# Editing a minibinder against a cyclic nucleotide-binding domain

Our target was a cyclic nucleotide-binding domain-containing protein from Alphaproteobacteria.

Target sequence: MELAKVATATTQFLPFLDPAEESALLAAAPVKSFARDQVVFEQNVSLRAIFLVDDGSVRVERQDRGAMIPIAVLGAGEFFGEMSFVDGTPTSARVIADEPTRLRVIDTATVDSLTKADPGFAARLYRSIAAILAERLRLTSMRAYGDQSWG

Starting binder sequence: MSEELRRKMKAFMRRNPDTSGKSNEELREEVRELVKELLKNGHSPEEILMAFDAVAKEVAKELGVTVYHFNWLFSMFLKVLEEQ

A model of the two together, with the target as the first chain:
């Protein structure tokens, strides 16, 4: 199918990995399926993994002092869980499937194994995560001002 | 690539690519309407995806983001095109 080949140039979960590296990582990652409204993980749990959305979407919610604060909706081709993965802190938000959703789960053992085989892998992985976090931060700033007239 | 196709794709991406305040289904329906129009105008699925790729790179550069920003939207285009 030629559509899939055209598509691969645009859809990279981790923009600084080589395509072959990303394919190997995805092949190593277990797939988990979730029904609409099924909780992927709760806020404040110990969980060090990156979740890639293969299909579907998830909503990210944070409970703070009794109020539920919607944070984001993430769909196919996006990832989450990266903050806990990077720094080992408990999850900062609850993640729930917003429709039938398929996720790939990348744990620290998989990342350590790939890094041992190629030390440059970790550098490219963390660079990819950093770029996406920076992008998310910029987009949050734009939304704070985004519907204002800028000129 | 057709200038009409590029223009329509860019207008779509700049107008409302963000899911803030929109349900997944609302955005998918907007994609479906655009894809239907582009197919009716004679553009092939391959042309539509190639235009998406080119325009996403343009818009990403203008916004100072990677093309990762458009991953979810791209997957919707692919899924909608597969339905046709």
């Amino acid at each position: 199918m030629e559509l899939a080949k055209v598509a691969t140039a645009t859809t990279q979960f981790l923009p600084f990995l080589d395509p072959a590296e990303e394919s190997a990582l995805l092949a190593a990652a277990p797939v988990k399926s979730f029904a609409r409204d099924q909780v992927v993980f709760e806020q404040n749990v110990s969980l060090r993994a990156i979740f890639l959305v293969d299909d579907g979407s998830v909503r990210v919610e944070r409970q703070d002092r009794g109020a539920m604060i919607p944070i984001a909706v993430l769909g196919a081709g996006e990832f989450f869980g990266e903050m806990s993965f990077v720094d080992g802190t408990p999850t900062s938000a609850r993640v729930i499937a917003d429709e039938p959703t398929r996720l790939r789960v990348i744990d620290t053992a998989t990342v350590d194994s790939l890094t041992k085989a190629d030390p440059g892998f970790a550098a490219r992985l963390y660079r990819s995560i950093a770029a996406i976090l920076a992008e998310r931060l910029r987009l949050t700033s734009m939304r704070a001002y985004g519907d204002q007239s800028w000129g | 690539m057709s200038e009409e196709l590029r223009r329509k794709m860019k207008a779509f991406m700049r107008r409302n690519p963000d899911t803030s305040g929109k349900s997944n289904e609302e955005l998918r329906e907007e994609v479906r309407e655009l894809v239907k129009e582009l197919l009716k105008n004679g553009h092939s699925p391959e042309e539509i995806l190639m235009a998406f790729d080119a325009v996403a790179k343009e818009v990403a550069k203008e916004l100072g983001v990677t093309v990762y920003h458009f991953n979810w939207l791209f997957s919707m285009f692919l899924k909608v095109l597969e339905e046709q």

Every structure and outcome here was computed, and none has been checked by experiment.

## Facing the target's helices

We began with H69->Q, which, compared with the starting design, was predicted to reduce affinity sharply. In the binder's fourth helix, H69 had rested against target L139 and made a backbone hydrogen bond to target E135. With glutamine, the binder could not be placed reliably. Since glutamine has the same backbone, I would suspect the loss of the ring. H69 stayed.

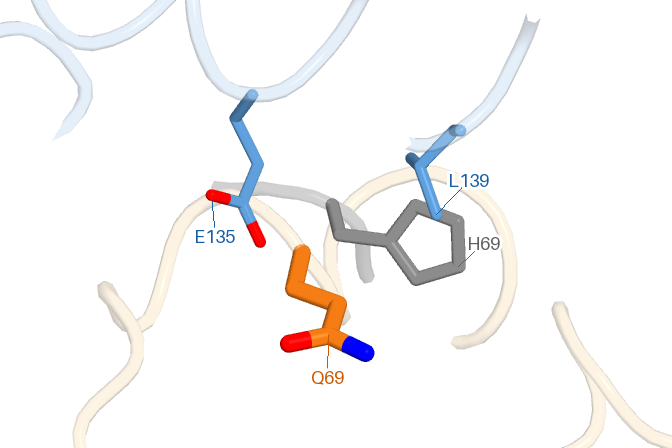
H69->Q beside target E135 and L139, with the old side chain gray, the new one orange and target residues blue. The close-ups each come from a single predicted structure, whose polar contacts are dashed; the text follows the consensus of the predictions, so the two can differ.

After R28->K + L49->I, the binder was predicted to bind more loosely. R28, in its second helix, had no consistent partner, while L49, in its third, lay against target L3 and V6. Isoleucine branches closer to the backbone and may have fitted that patch poorly, but the new arrangement was uncertain and neither edit was tested alone. Both were dropped.

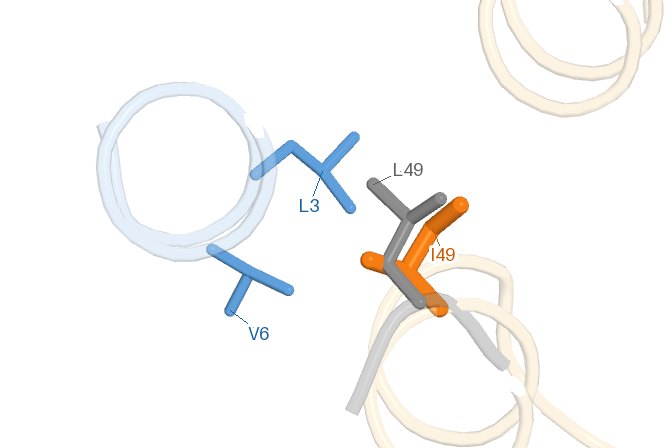
L49->I with target L3 and V6.

## Around target D55 and E99, and along the binder's third helix

The next step introduced N24->G, and what we got was a predicted improvement in binding. N24, in the binder's second helix, had hydrogen-bonded to E99 in a target loop; glycine only grazed target S57, D98 and E99. Elsewhere, binder M50 and D53 settled against target V6 and A7, and binder Y68 traded target E78 and F79 for Q12. Removing a side chain may have let the whole binder seat better. G24 was carried forward.

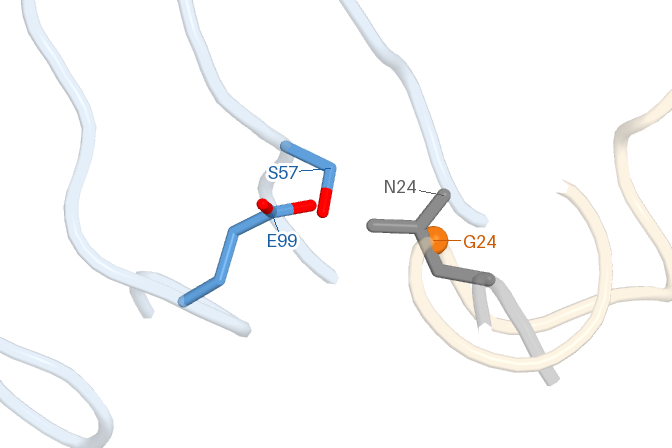
N24->G with target S57 and E99.

G24->N + D53->E, compared with the best design so far, was predicted to reduce affinity greatly. No dependable complex emerged. One edit undid the previous gain, and the other lengthened a third-helix side chain that had sat against target A7. Crowding there was possible, but we could not divide the blame, and kept neither.

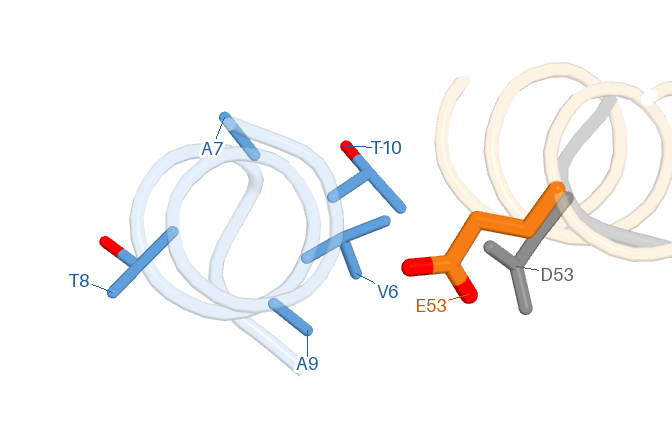
D53->E with target V6 through T10.

After K79->V, the binder was expected to bind far more loosely. K79, in its fourth helix, had formed a salt bridge with D55 on a target strand. Valine has neither the charge nor the reach for that, which may explain why the variant found no convincing fit. Lysine stayed.

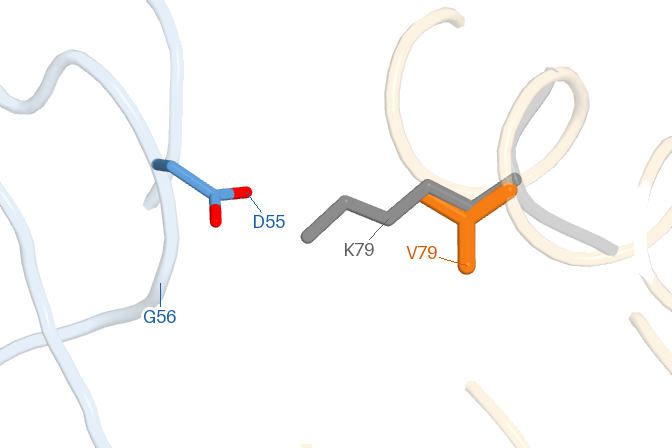
K79->V laid onto the earlier pose, with target D55 and G56.

With R28->Q, what we got was no real shift in predicted binding. In the G24 design, binder R28 had acquired a salt bridge to target E99, and glutamine gave it up without finding another partner. So that bridge appeared dispensable. With nothing gained, R28 remained.

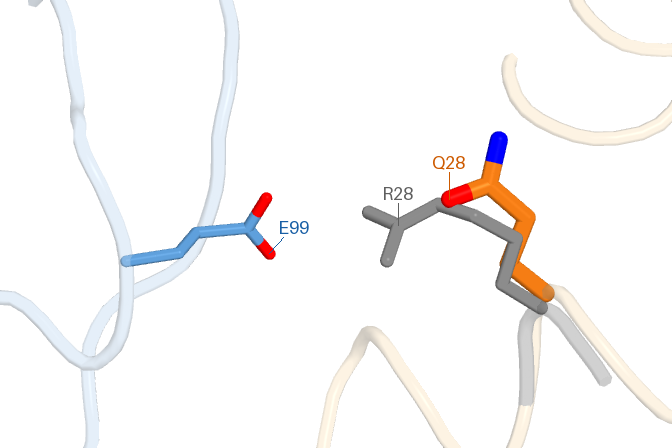
R28->Q with target E99.

E46->F + K79->Y was predicted to reduce affinity steeply against the best design so far. E46, in the binder's third helix, had leaned on target L3, and K79 had paired with target D55. With aromatic rings at both positions, the binder's placement was unresolved. Losing the lysine's charge was a plausible cause, given the valine result, though either edit could have hurt. Neither was kept.

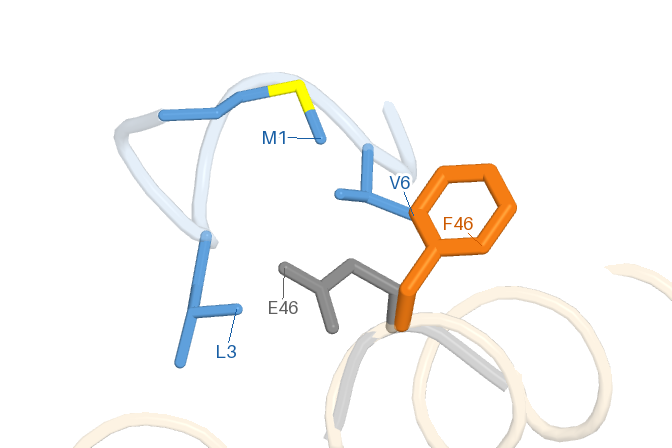
E46->F laid onto the earlier pose, with target M1, L3 and V6.

After G24->K, the binder was predicted to bind much more loosely. You might have expected lysine to suit the nearby acidic target residues D98 and E99, yet no trustworthy arrangement appeared. Glycine had fared best here, ahead of asparagine and lysine, so room or backbone flexibility seemed to matter more than charge. G24 stayed.

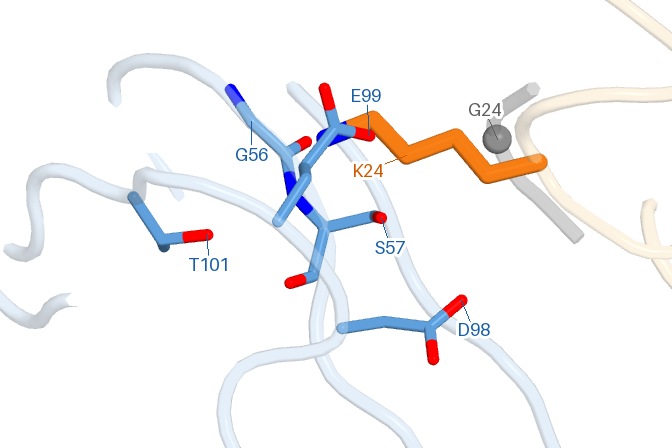
G24->K laid onto the earlier pose, with target S57, D98 and E99.

Then came L63->F, and what we got was essentially no shift in modelled binding. This leucine in the binder's third helix had only brushed target M142, and phenylalanine made no lasting contact. Binder L49 also slipped off target V6. Position 63 looked peripheral, and leucine was retained.

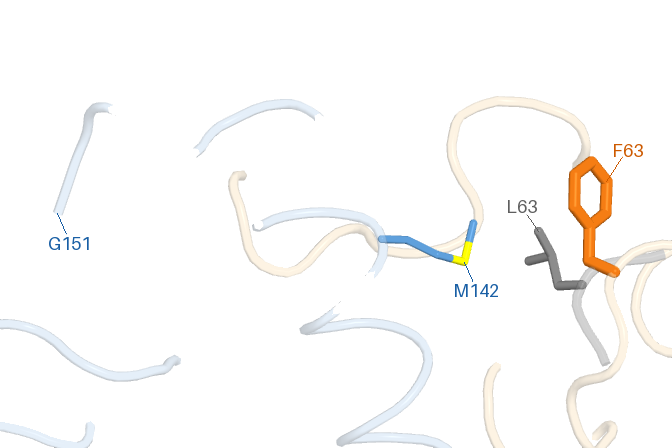
L63->F with target M142 and G151.

E46->H, compared with the best design so far, was predicted to reduce affinity severely. Binder E46 had lain against target L3, whereas the histidine variant had no reliable position on the target. The negative charge may have mattered, but that contact did not explain so large a loss. E46 stayed.

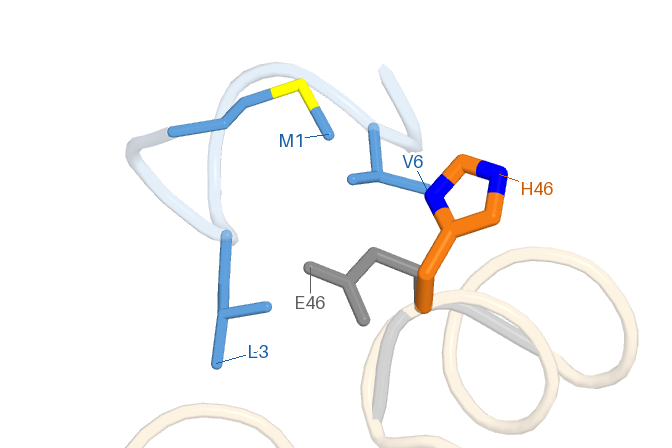
E46->H laid onto the earlier pose, with target M1, L3 and V6.

## The binder's fourth and first helices

After Y68->F + W72->R, the binder was expected to bind much more tightly. Both positions sat in its fourth helix. F68, lacking tyrosine's hydroxyl, kept the packing against target loop residues Q12 and P15 and added T10. W72 had spread over target S57 and V73 through A76, with a backbone-to-backbone hydrogen bond to A76; R72 instead lay against target G75 and E78.

Elsewhere, binder S20, L63 and T66 gained packing against target A72, W150 and E135, respectively, while binder L49 left target V6. Perhaps the plain ring suited the loop, and arginine suited acidic E78, although no salt bridge was seen. Neither edit could take the credit alone, and both went forward.

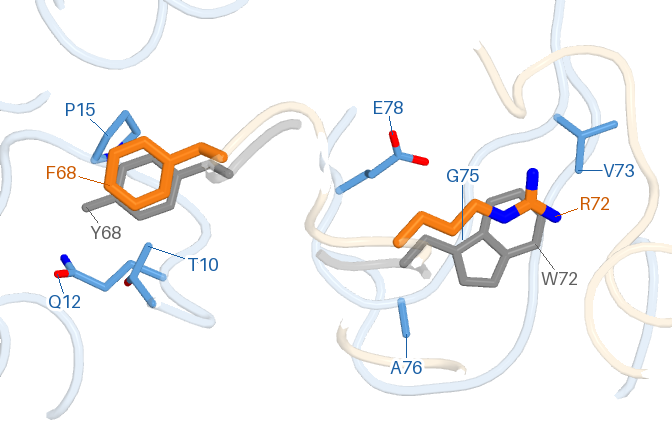
Y68->F + W72->R with target T10, Q12, P15, V73, G75, A76 and E78.

We introduced K79->N, and what we got was a predicted decline in binding. The short, neutral asparagine scarcely reached target D55, and the salt bridge disappeared. Like the valine result, this suggested a need for a long, positive side chain. K79 was retained.

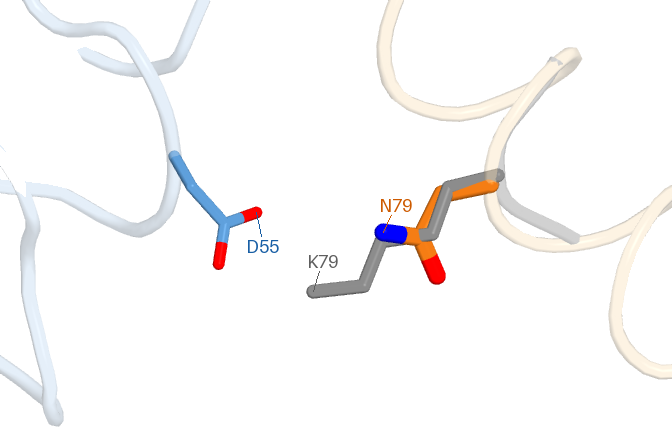
K79->N with target D55.

R14->L, compared with the best design so far, was predicted to roughly preserve affinity. R14, in the binder's first helix, had only skimmed target W150, and leucine found no regular partner. There was apparently little to lose, and the edit was not adopted.

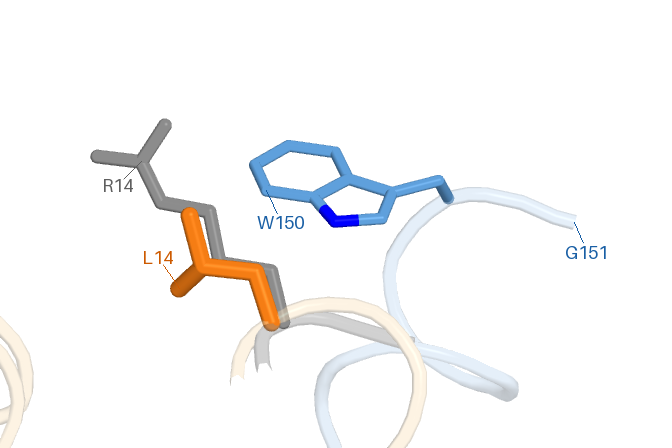
R14->L with target W150 and G151.

After F74->H, the binder was predicted to bind more tightly. In its fourth helix, F74 had rested on target A7 and T11. Histidine left A7 but stayed against T11 and hydrogen-bonded to it, so a polar ring plausibly suited that threonine better. The binder also shifted: its S44 and E46 engaged target E2, and its N71 met target T11, while its E46 and L49 left target L3 and its L63 left target W150. That rearrangement may have contributed too. H74 was carried forward.

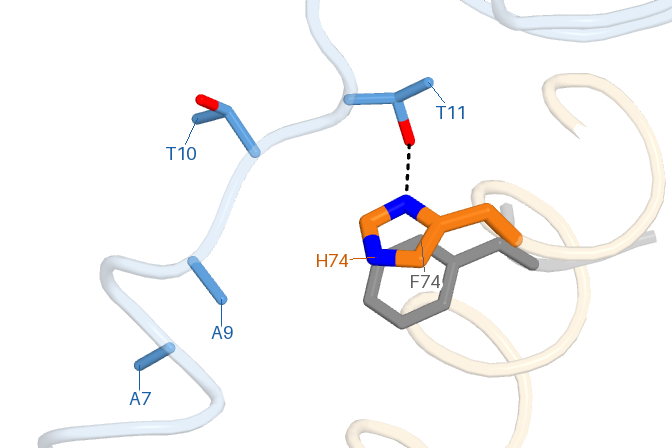
F74->H with target A7, A9, T10 and T11.

## The target's N-terminal stretch and the binder's loops

With L81->K, what we got was a large predicted decline in binding. Near the end of the binder's fourth helix, L81 had only grazed target V6, and lysine held no stable contact. The binder moved, pulling its S44 and E46 away from target E2. Leucine may have helped maintain the binder's shape, since its faint target contact hardly explained the loss. L81 stayed.

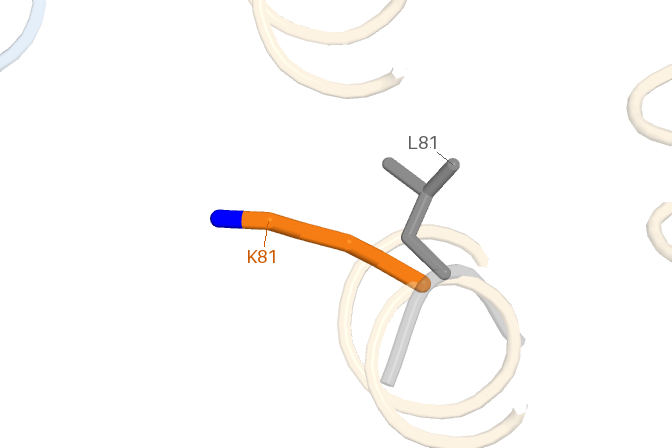
L81->K, with the old binder laid onto the new pose.

G21->F was predicted to leave affinity about level with the best design so far. Neither residue at this binder loop position engaged the target consistently, so the added ring apparently had nothing to work against. Binder S44 lost its hydrogen bond to target E2 at no evident cost. G21 remained.

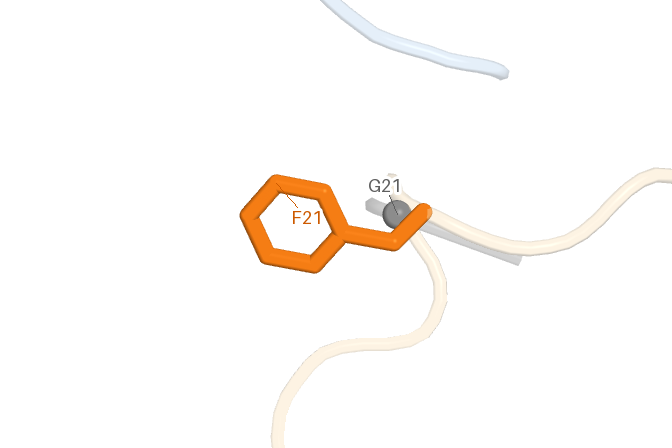
A close view of G21->F in the binder.

After S75->A, the binder was expected to bind much as before. S75, in its fourth helix, had hydrogen-bonded to target T11 and the backbone of target A76. Alanine kept only the packing against A76. Meanwhile, binder L49 regained target V6, and binder S44 lost its bond to target E2. Either the serine's bonds added little or the new packing compensated. S75 stayed.

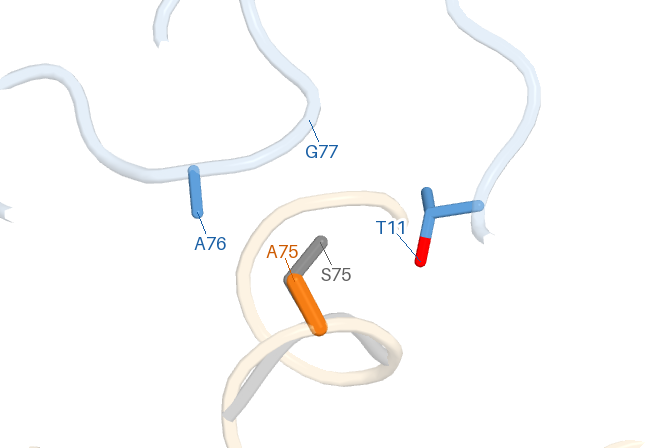
S75->A with target T11, A76 and G77.

Another step introduced E46->V, and what we got was a decline in predicted binding. By now, binder E46 lay against target E2 and K5, forming a salt bridge with K5 despite the like charge of E2. Valine made only glancing contact with target M1, L3 and V6. Some packing appeared elsewhere, but binder N71 and S75 lost contacts with target T11, as did binder S44 with target E2. Taken with histidine, this suggested that glutamate's charge and shape suited the site, and we kept it.

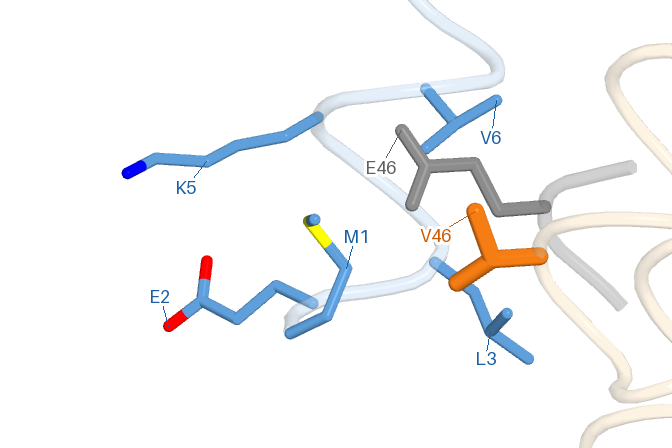
E46->V with target M1, E2, L3, K5 and V6.

L78->I, compared with the best design so far, was predicted to more or less preserve affinity. From the binder's fourth helix, both side chains nestled against target A9 and T10, which seemed to accept either branching pattern. Binder L49 again picked up target V6, and binder S44 let go of target E2. L78 remained.

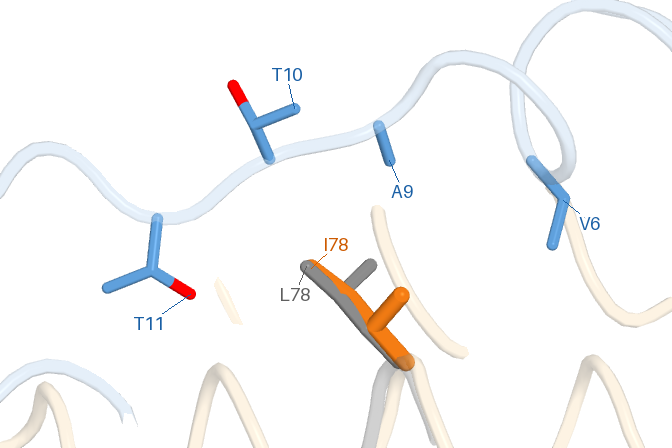
L78->I with target V6, A9, T10 and T11.

## The interface as a whole

The best design overall carried N24->G + Y68->F + W72->R + F74->H. It was predicted to bind far better than the starting design, with a confidently modelled interface.

Final binder sequence: MSEELRRKMKAFMRRNPDTSGKSGEELREEVRELVKELLKNGHSPEEILMAFDAVAKEVAKELGVTVFHFNRLHSMFLKVLEEQ

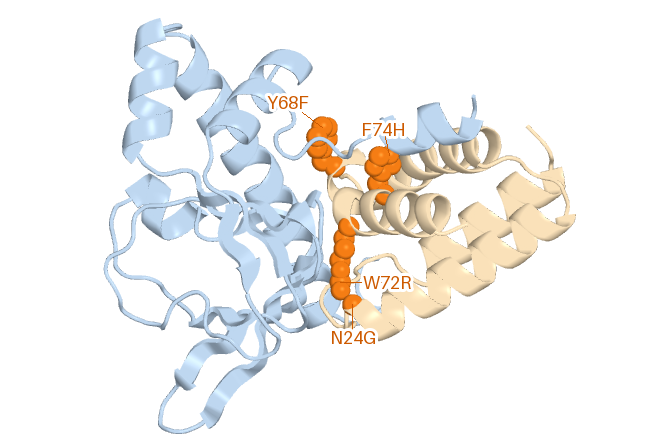
The whole final complex, with the target pale blue, the binder pale orange and side chains that differ from the start as orange spheres.

So what did this target want? The predictions favored an interface built on the binder's fourth helix. There, hydrophobic F68 lay against target Q12, F13, P15 and I132, and long, positive R72 against target G75 and E78, though these were tested only together. Position 74 did better with a ring that could hydrogen-bond to target T11, and position 79 with a lysine reaching target D55. Binder T66 and N71 supplied further hydrogen bonds but were never varied. Beyond that helix, the predictions favored glycine at binder position 24 and glutamate at 46, near target K5.

They argued against bulk at binder position 24, removing the charge at 46 or 79, glutamine at 69 and lysine at 81. The edits tried at 14, 21, 63, 75 and 78, and glutamine at 28, made little predicted difference. If you take one caution away, make it this: binder G24 and L81 hardly met the target, yet lysine at either position was predicted to cost a great deal.